Engineer: The target is a nuclear transport factor 2 family protein from Bacteroidota.

Target sequence: MKKLLKVLVCLISFISSSQEAEHFKTSDFNVAIFPAEYEDLLPPNRFTPSHEQVITAEKVLKTKLEKLNYLLTNQSSSPVIHKNLNKYLRQYFGYINEKGQHILLINCFWKNADQSDKKYWLNGRISVLDGGSFYWNVKYNLDTGELFDLEVNGYA

Starting minibinder sequence: MKPPEGTVVLFDTDRFRIAARRTRKGILAVLYRKKDNFEYQVFVGTFPSAEEALAKLLELAEELERQ

Modelled complex:
């Protein structure tokens, strides 16, 4: 028992010293910025998104998400995401794709729920298998200005 | 969110999920704990093999359950 706990603490200390997200909140958005060092099942070649990159991406969300969301996938019995942006928290992860372009992966979830506790959403990627449009993610290409790969969770 | 290509699920119950993929440094494996409708990471590490990752992370999951 103590042996397993010691191993966990040592491994977490070695790996997790830079994993905590920066909480970046404005009147327009409430986000967690994950550092390049945060390890998870994410694309390789990571970078830490800057405040300026987040501000830019958030402006694009406000102006371009509706067009990308034209099919309203999985939004018949849960919120229409582009009409409710202010009700979602966002987790930002940066990576560089095979073309050398800088991509922001934006993981979004409804803010008035258990995962909104800072001990969860500032310390690791929130993942949900169902829940409809209370959980969605999208990518933003900082080099092309394109919002793409919108994924809205289904229902189980 | 879609996991990286080559990701495999090694273990999946109502309380824990273990998933892994091969990297240049070895097997990157993650233990997720489940709470109500979401899961969150409790451990990430690199292992020589998927078998060693599974064995070690199952021991950790059992320890977390006893707390």
């Amino acid at each position: 028992m103590k042996k397993l706990l010691k191993v966990l603490v040592c491994l977490i200390s070695f790996i997790s010293s830079s994993q905590e997200a920066e909480h970046f909140k404005t009147s327009d958005f409430n986000v967690a910025i994950f550092p390049a060092e945060y390890e998870d099942l994410l694309p390789p070649n990571r970078f830490t998104p800057s405040h300026e990159q987040v501000i830019t991406a958030e402006k694009v969300l406000k102006t371009k998400l509706e067009k990308l969301n034209y099919l309203l996938t999985n939004q018949s019995s849960s919120p229409v995401i582009h009409k409710n942006l202010n009700k979602y928290l966002r987790q930002y992860f940066g990576y560089i794709n095979e073309k050398g372009q800088h991509i922001l992966l934006i993981n979004c979830f409804w803010k008035n729920a258990d995962q909104s506790d800072k001990k969860y959403w500032l310390n690791g990627r929130i993942s949900v298998l169902d829940g409809g449009s209370f959980y969605w993610n999208v990518k933003y290409n900082l080099d092309t200005g394109e919002l793409f790969d919108l994924e809205v969770n289904g229902y189980a | 969110m879609k996991p990286p290509e080559g990701t495999v699920v090694l273990f999946d119950t109502d309380r824990f999920r273990i998933a892994a993929r091969r990297t240049r440094k070895g097997i990157l494996a993650v233990l997720y704990r489940k709470k109500d409708n979401f899961e969150y990471q409790v451990f990430v590490g690199t292992f020589p093999s998927a078998e060693e990752a599974l064995a070690k992370l199952l021991e950790l999951a059992e320890e977390l359950e006893r707390q």

Analyst: All structures and outcomes here are computed predictions, with no experimental check.

Engineer: Good or bad for binding: Arg17Ile, in the binder's second strand?

Analyst: Bad, by a large predicted margin. Arg17 sits near the target's Arg125, another positive charge, while isoleucine makes no lasting contact with the target. Removing a repulsion would ordinarily help, so the contacts don't explain this loss.

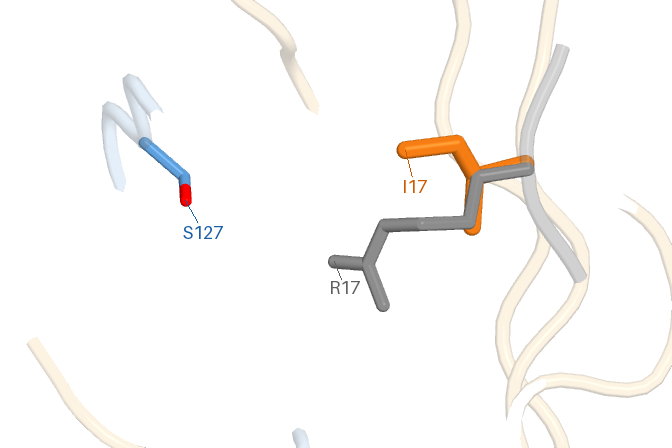
Arg17Ile near target Ser127, with the old side chain in gray, the new one in orange and the target's residues in blue. Dashes in these pictures mark polar contacts in a single prediction; some don't hold up in repeat predictions, and the text doesn't count them.

Engineer: Assuming the Phe43Lys variant were built, would it beat the starting design at binding?

Analyst: Most likely, yes, according to the predictions. Phe43, in the fourth strand, rests against the target's Leu8 and Leu11, whereas lysine finds no stable partner. Lysine may suit a position open to water, but the contacts alone don't account for the gain. The working design now carries Phe43Lys.

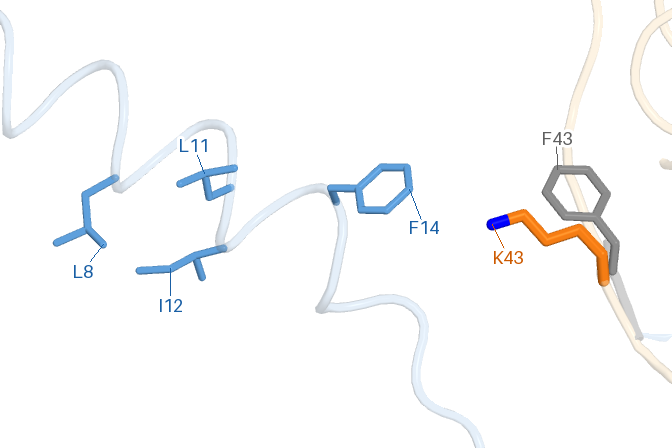
Phe43Lys with target Leu8, Leu11, Ile12 and Phe14.

Engineer: Suppose someone swapped in Pro4Ala, in the binder's opening loop. Would that be an upgrade?

Analyst: No, a predicted downgrade. Proline lies against the target's Leu41 and Leu42, and alanine keeps only Leu42. Target Leu41 also loses touch with binder Thr7 and Arg21, though it picks up binder Leu28. Alanine may be too small to cover this hydrophobic patch.

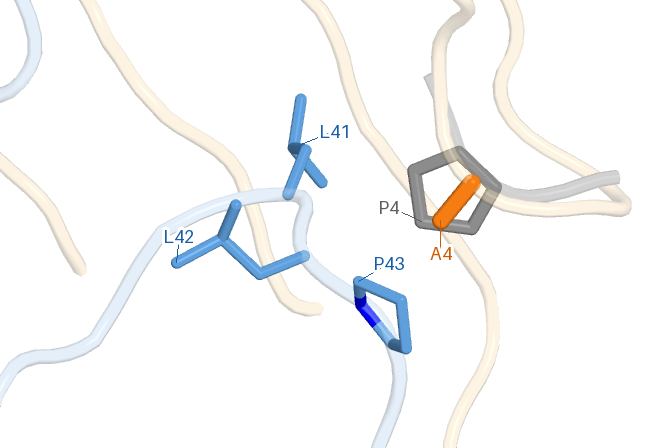
Pro4Ala with target Leu41, Leu42 and Pro43.

Engineer: Good or bad for binding: Gln41Asn, in the binder's fourth strand?

Analyst: Bad, as modelled. Glutamine leans on the target's Tyr38 and hydrogen-bonds to both it and the backbone of target Glu39. The shorter asparagine keeps those bonds and adds one to target Asp40, but its packing shifts from Tyr38 to Asp40. Glutamine's reach may matter more than the extra bond.

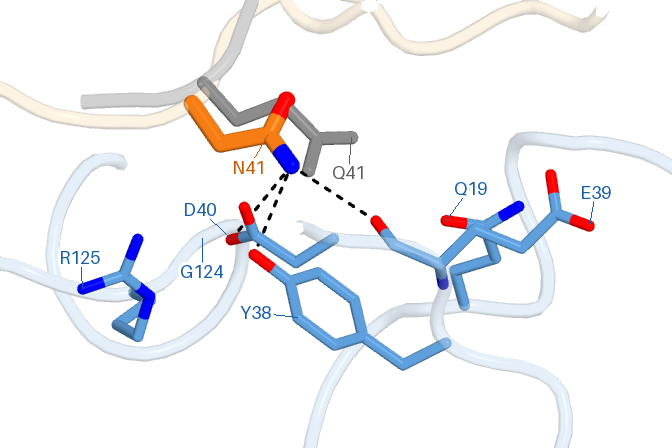
Gln41Asn with target Tyr38, Glu39 and Asp40.

Engineer: If the Tyr32Met variant were built, would it bind better than the working design?

Analyst: Probably not; it is predicted to fall far short. From the third strand, Tyr32 hydrogen-bonds to the target's Asp40 and Arg125 and presses against Asp40 and Leu41. Methionine only grazes target Arg125 and Ser127. Binder Glu39 gains a hydrogen bond to that serine, while binder Met1 loses target Asn107. The likely problem is that methionine replaces neither the hydroxyl nor the broad ring.

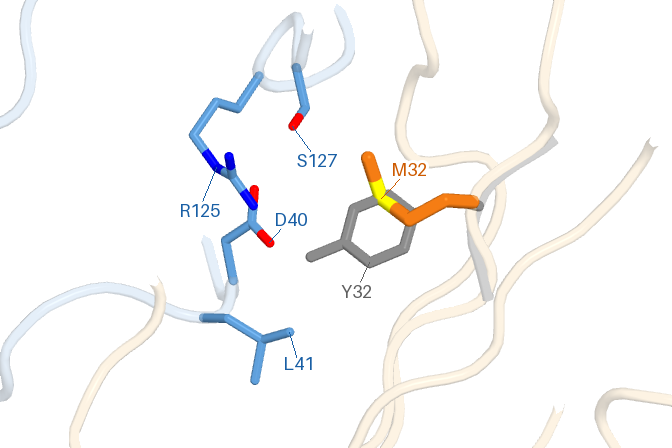
Tyr32Met with target Asp40, Leu41, Arg125 and Ser127.

Engineer: Would swapping in Phe38Leu, in the fourth strand, be an upgrade?

Analyst: No, a computed downgrade. Phenylalanine nestles among the target's Asp114, Gln115, Tyr120 and Ile126, while leucine reaches just Gln115 and Val128. Binder Lys35 also loses target Tyr120, and binder Asn37 loses its hydrogen bond to target Tyr135. A smaller, branched side chain seems to fill this space less well.

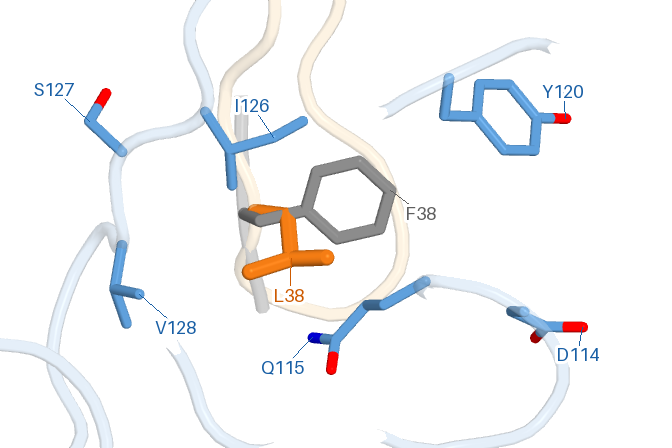
Phe38Leu with target Asp114, Gln115, Tyr120, Ile126 and Val128.

Engineer: Is Tyr40Met, on the same strand, good or bad for binding?

Analyst: Bad, the predictions say. Both side chains touch the target's Tyr120, and binder Lys35 even gains a hydrogen bond to it. The contacts don't explain the drop, though an aromatic ring may fit against Tyr120 better than a flexible chain.

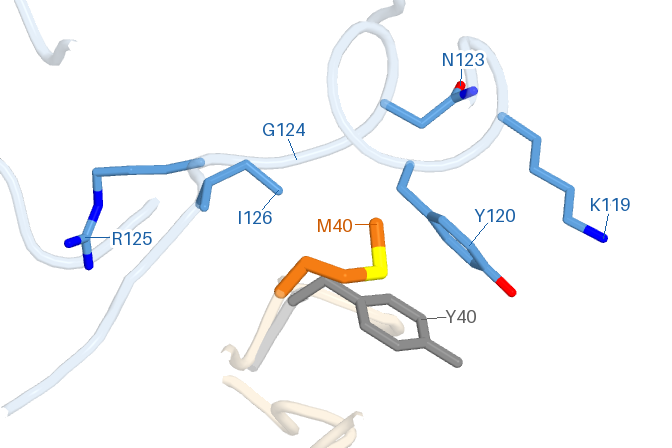
Tyr40Met with target Tyr120, Arg125 and Ile126.

Engineer: Assuming the Gln41Leu variant were built, would it beat the working design?

Analyst: Probably not; its expected binding is far weaker. Leucine sits against the target's Tyr38 and Asp40, but cannot make glutamine's hydrogen bonds to Tyr38 and the Glu39 backbone. Binder Arg21 also comes away from target Leu41. Since asparagine keeps those bonds and costs less, the amide appears important here.

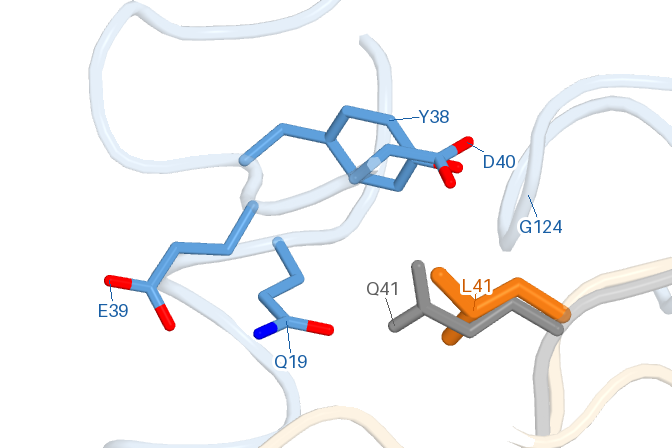
Gln41Leu with target Tyr38, Glu39 and Asp40.

Engineer: Suppose someone swapped in Lys35Ile, at the end of the third strand. An upgrade?

Analyst: No, a modelled downgrade. Either residue contacts the target's Tyr120, but binder Gln41 stops leaning on target Tyr38. The cost may be indirect, with the branched isoleucine shifting how the strands sit.

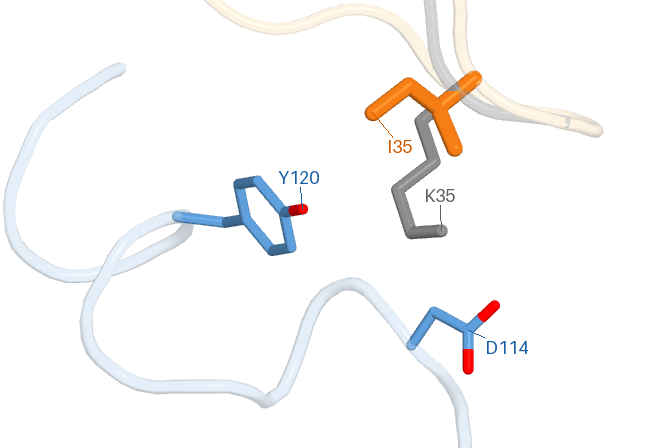
Lys35Ile with target Asp114 and Tyr120.

Engineer: Good or bad for binding: Pro4Met?

Analyst: Neither, as predicted binding is about the same. Methionine trades the target's Leu41 for Pro43 and keeps Leu42. Binder Thr7 and Arg21 lose target Leu41, as they do with alanine, and binder Met1 loses target Asn107. Methionine's larger nonpolar surface may compensate where alanine's cannot. The working design keeps proline.

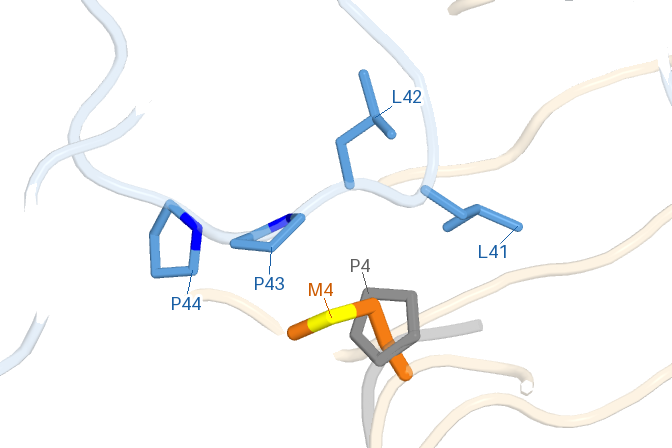
Pro4Met with target Leu41, Leu42, Pro43 and Pro44.

Engineer: Would a Thr7Met variant beat the working design at binding?

Analyst: Probably not; the prediction puts it far behind. Thr7, in the opening loop, touches the target's Leu41. With methionine, the binder cannot be placed reliably on the target, so its contacts are unknown. There may be too little room for a long side chain.

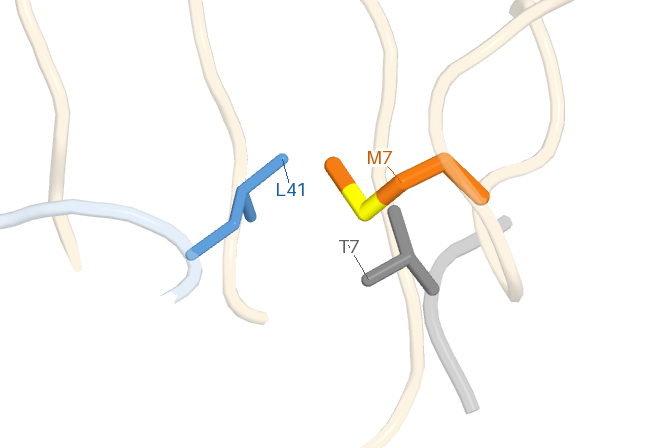
Thr7Met with target Leu41.

Engineer: Suppose Phe38Met went in. Would that be an upgrade?

Analyst: No, a downgrade is expected. Methionine keeps the target's Gln115 and Ile126 and adds Val128, but gives up Asp114 and Tyr120. Binder Lys35 loses Tyr120 too, and binder Asn37 switches its hydrogen bond from target Tyr135 to Asp130. Together with leucine, this suggests that the site prefers the ring's shape over hydrophobicity alone.

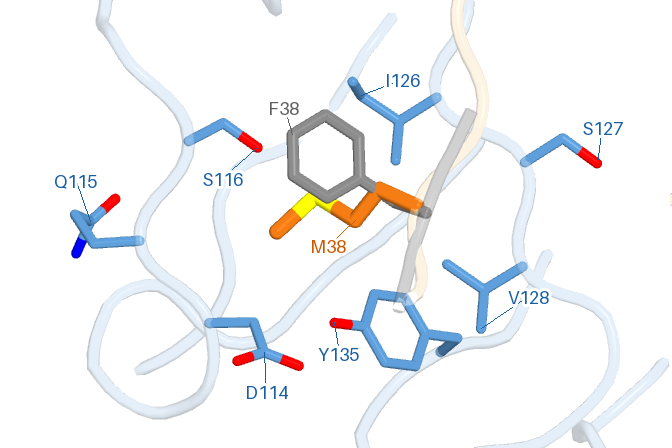
Phe38Met with target Asp114, Gln115, Ile126 and Val128.

Engineer: Good or bad for binding: Pro3Phe, in the opening loop?

Analyst: Good, by the predictions. Proline only brushes the target's Leu41, whereas phenylalanine settles against both Leu41 and Arg125. A ring plausibly suits this spot because it can cover a leucine and lie along an arginine. Elsewhere, binder Lys2 gains a salt bridge to target Glu151, and target Leu129 gains a contact with binder Lys34 and a backbone hydrogen bond with binder Asn37. These may contribute, although Asn37 loses its bond to target Tyr135 and binder Arg21 leaves Leu41. The working design now carries Pro3Phe and Phe43Lys.

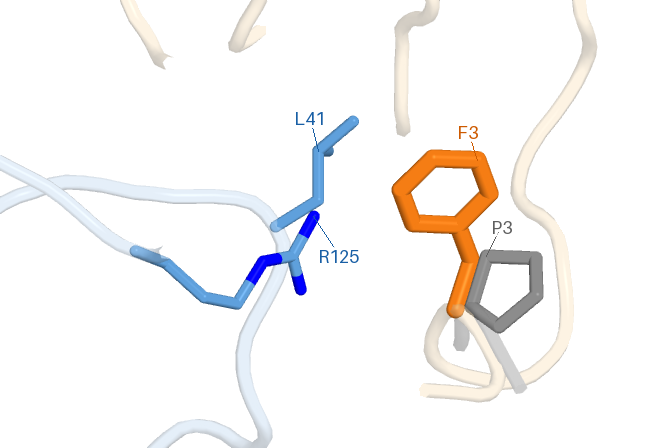
Pro3Phe with target Leu41 and Arg125.

Engineer: Assuming Pro4Ala were built into this working design, would it come out ahead?

Analyst: Probably not; it is again computed to fall short. Proline now touches the target's Leu41, Leu42 and Pro43. Alanine keeps Leu42 and Pro43, but exchanges packing against Leu41 for a backbone hydrogen bond. Binder Lys34 and Asn37 lose target Leu129, and binder Phe38 loses target Val128. The new bond apparently cannot make up for the smaller side chain.

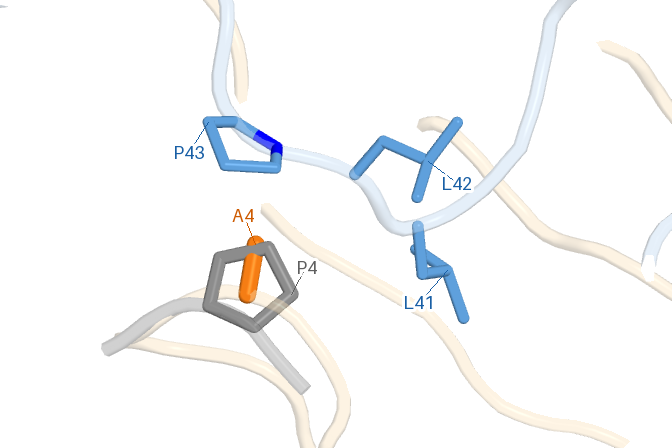
Pro4Ala with target Leu41, Leu42 and Pro43.

Engineer: Suppose someone swapped in Tyr32Glu. Would that upgrade binding?

Analyst: No, a large predicted downgrade. Tyrosine ties together the target's Asp40, Leu41 and Arg125, and with glutamate no dependable bound arrangement emerges. Its charge might pair with Arg125, but could also repel Asp40. As with methionine, losing the ring and hydroxyl is the likely cause.

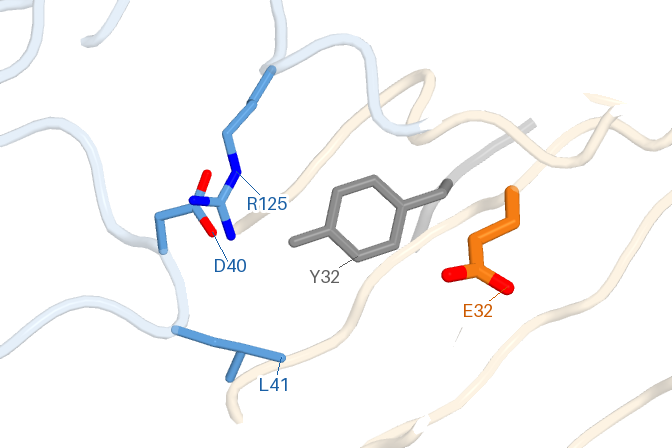
Tyr32Glu with target Asp40, Leu41 and Arg125.

Engineer: Good or bad: Asp36Gly, in the loop between the third and fourth strands?

Analyst: Neither good nor bad for modelled binding. Aspartate sits near the target's Asp114, also negative, and glycine makes no persistent contact. Any repulsion may be weak, or its relief offset by a floppier loop. The working design keeps Asp36.

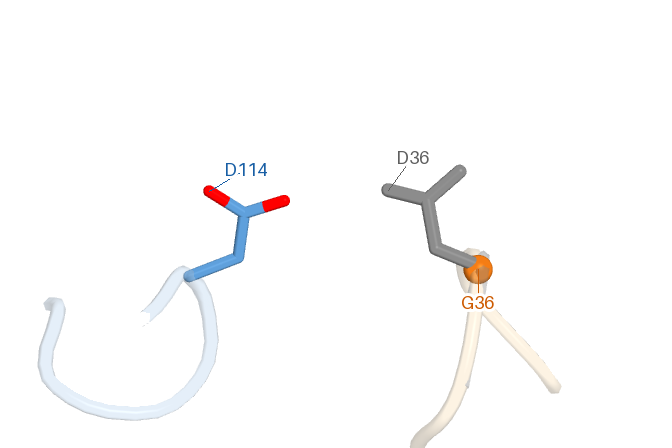
Asp36Gly with target Asp114.

Engineer: If the Val30Trp variant were built, would it beat the working design?

Analyst: Probably not; it is expected to bind far less well. Val30, in the third strand, fits against the target's Asp40 and Leu41. With tryptophan, the binder's placement becomes uncertain. The bulky ring probably crowds a spot that valine already fills.

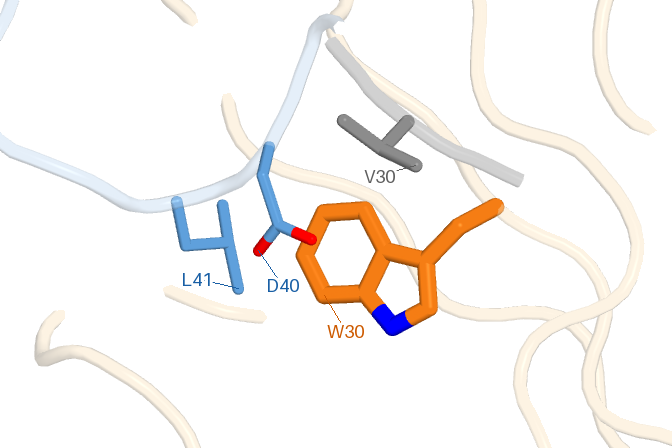
Val30Trp with target Asp40 and Leu41.

Engineer: Would swapping in Tyr40Ile be an upgrade for binding?

Analyst: No, a steep downgrade in the predictions. Isoleucine still meets the target's Tyr120, but binder Lys34 and Asn37 lose target Leu129, and binder Phe38 loses target Val128. Methionine also touches Tyr120 and falls short, so tyrosine's shape may help seat this strand.

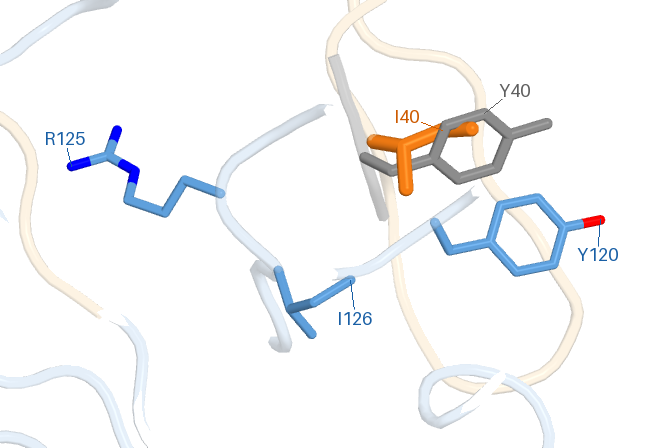
Tyr40Ile with target Tyr120, Arg125 and Ile126.

Engineer: Which design is best overall?

Analyst: The one carrying Pro3Phe and Phe43Lys. Its predicted binding is far better than the starting design's, and its interface is modelled with confidence.

Final sequence: MKFPEGTVVLFDTDRFRIAARRTRKGILAVLYRKKDNFEYQVKVGTFPSAEEALAKLLELAEELERQ

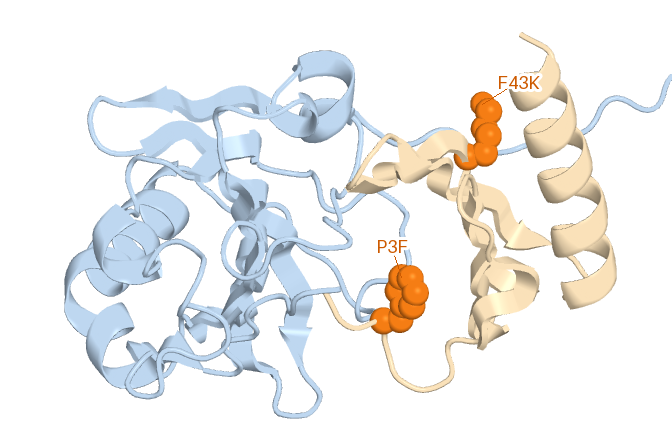
The final complex, with the target in pale blue, the binder in pale orange and the Pro3Phe and Phe43Lys side chains as orange spheres.

Engineer: What does this target want from a binder?

Analyst: The predictions favor close, mostly nonpolar cover of the target loop around Leu41. On the binder, that means an aromatic ring at position 3, proline at 4 (methionine does about as well, alanine worse), and compact residues such as Thr7 and Val30. The target's nearby polar groups call for hydrogen bonds, from binder Tyr32 to target Asp40 and Arg125, and from binder Gln41 to target Tyr38, Asp40 and the Glu39 backbone.

Around target Tyr120, they favor the binder's aromatic Phe38 and Tyr40, with lysine over isoleucine at 35. Alongside, binder Asn37 and Glu39 pair their backbones with target Leu129 and Ser127. Binder position 43 does better with lysine than phenylalanine, and 17 far better with arginine than isoleucine, though the contacts explain neither preference.

The predictions argue against adding bulk at binder positions 7 and 30, removing the rings at 32, 38 and 40, and shortening Gln41 or making it nonpolar. They also give no reason to assume that removing a like charge near the target will help.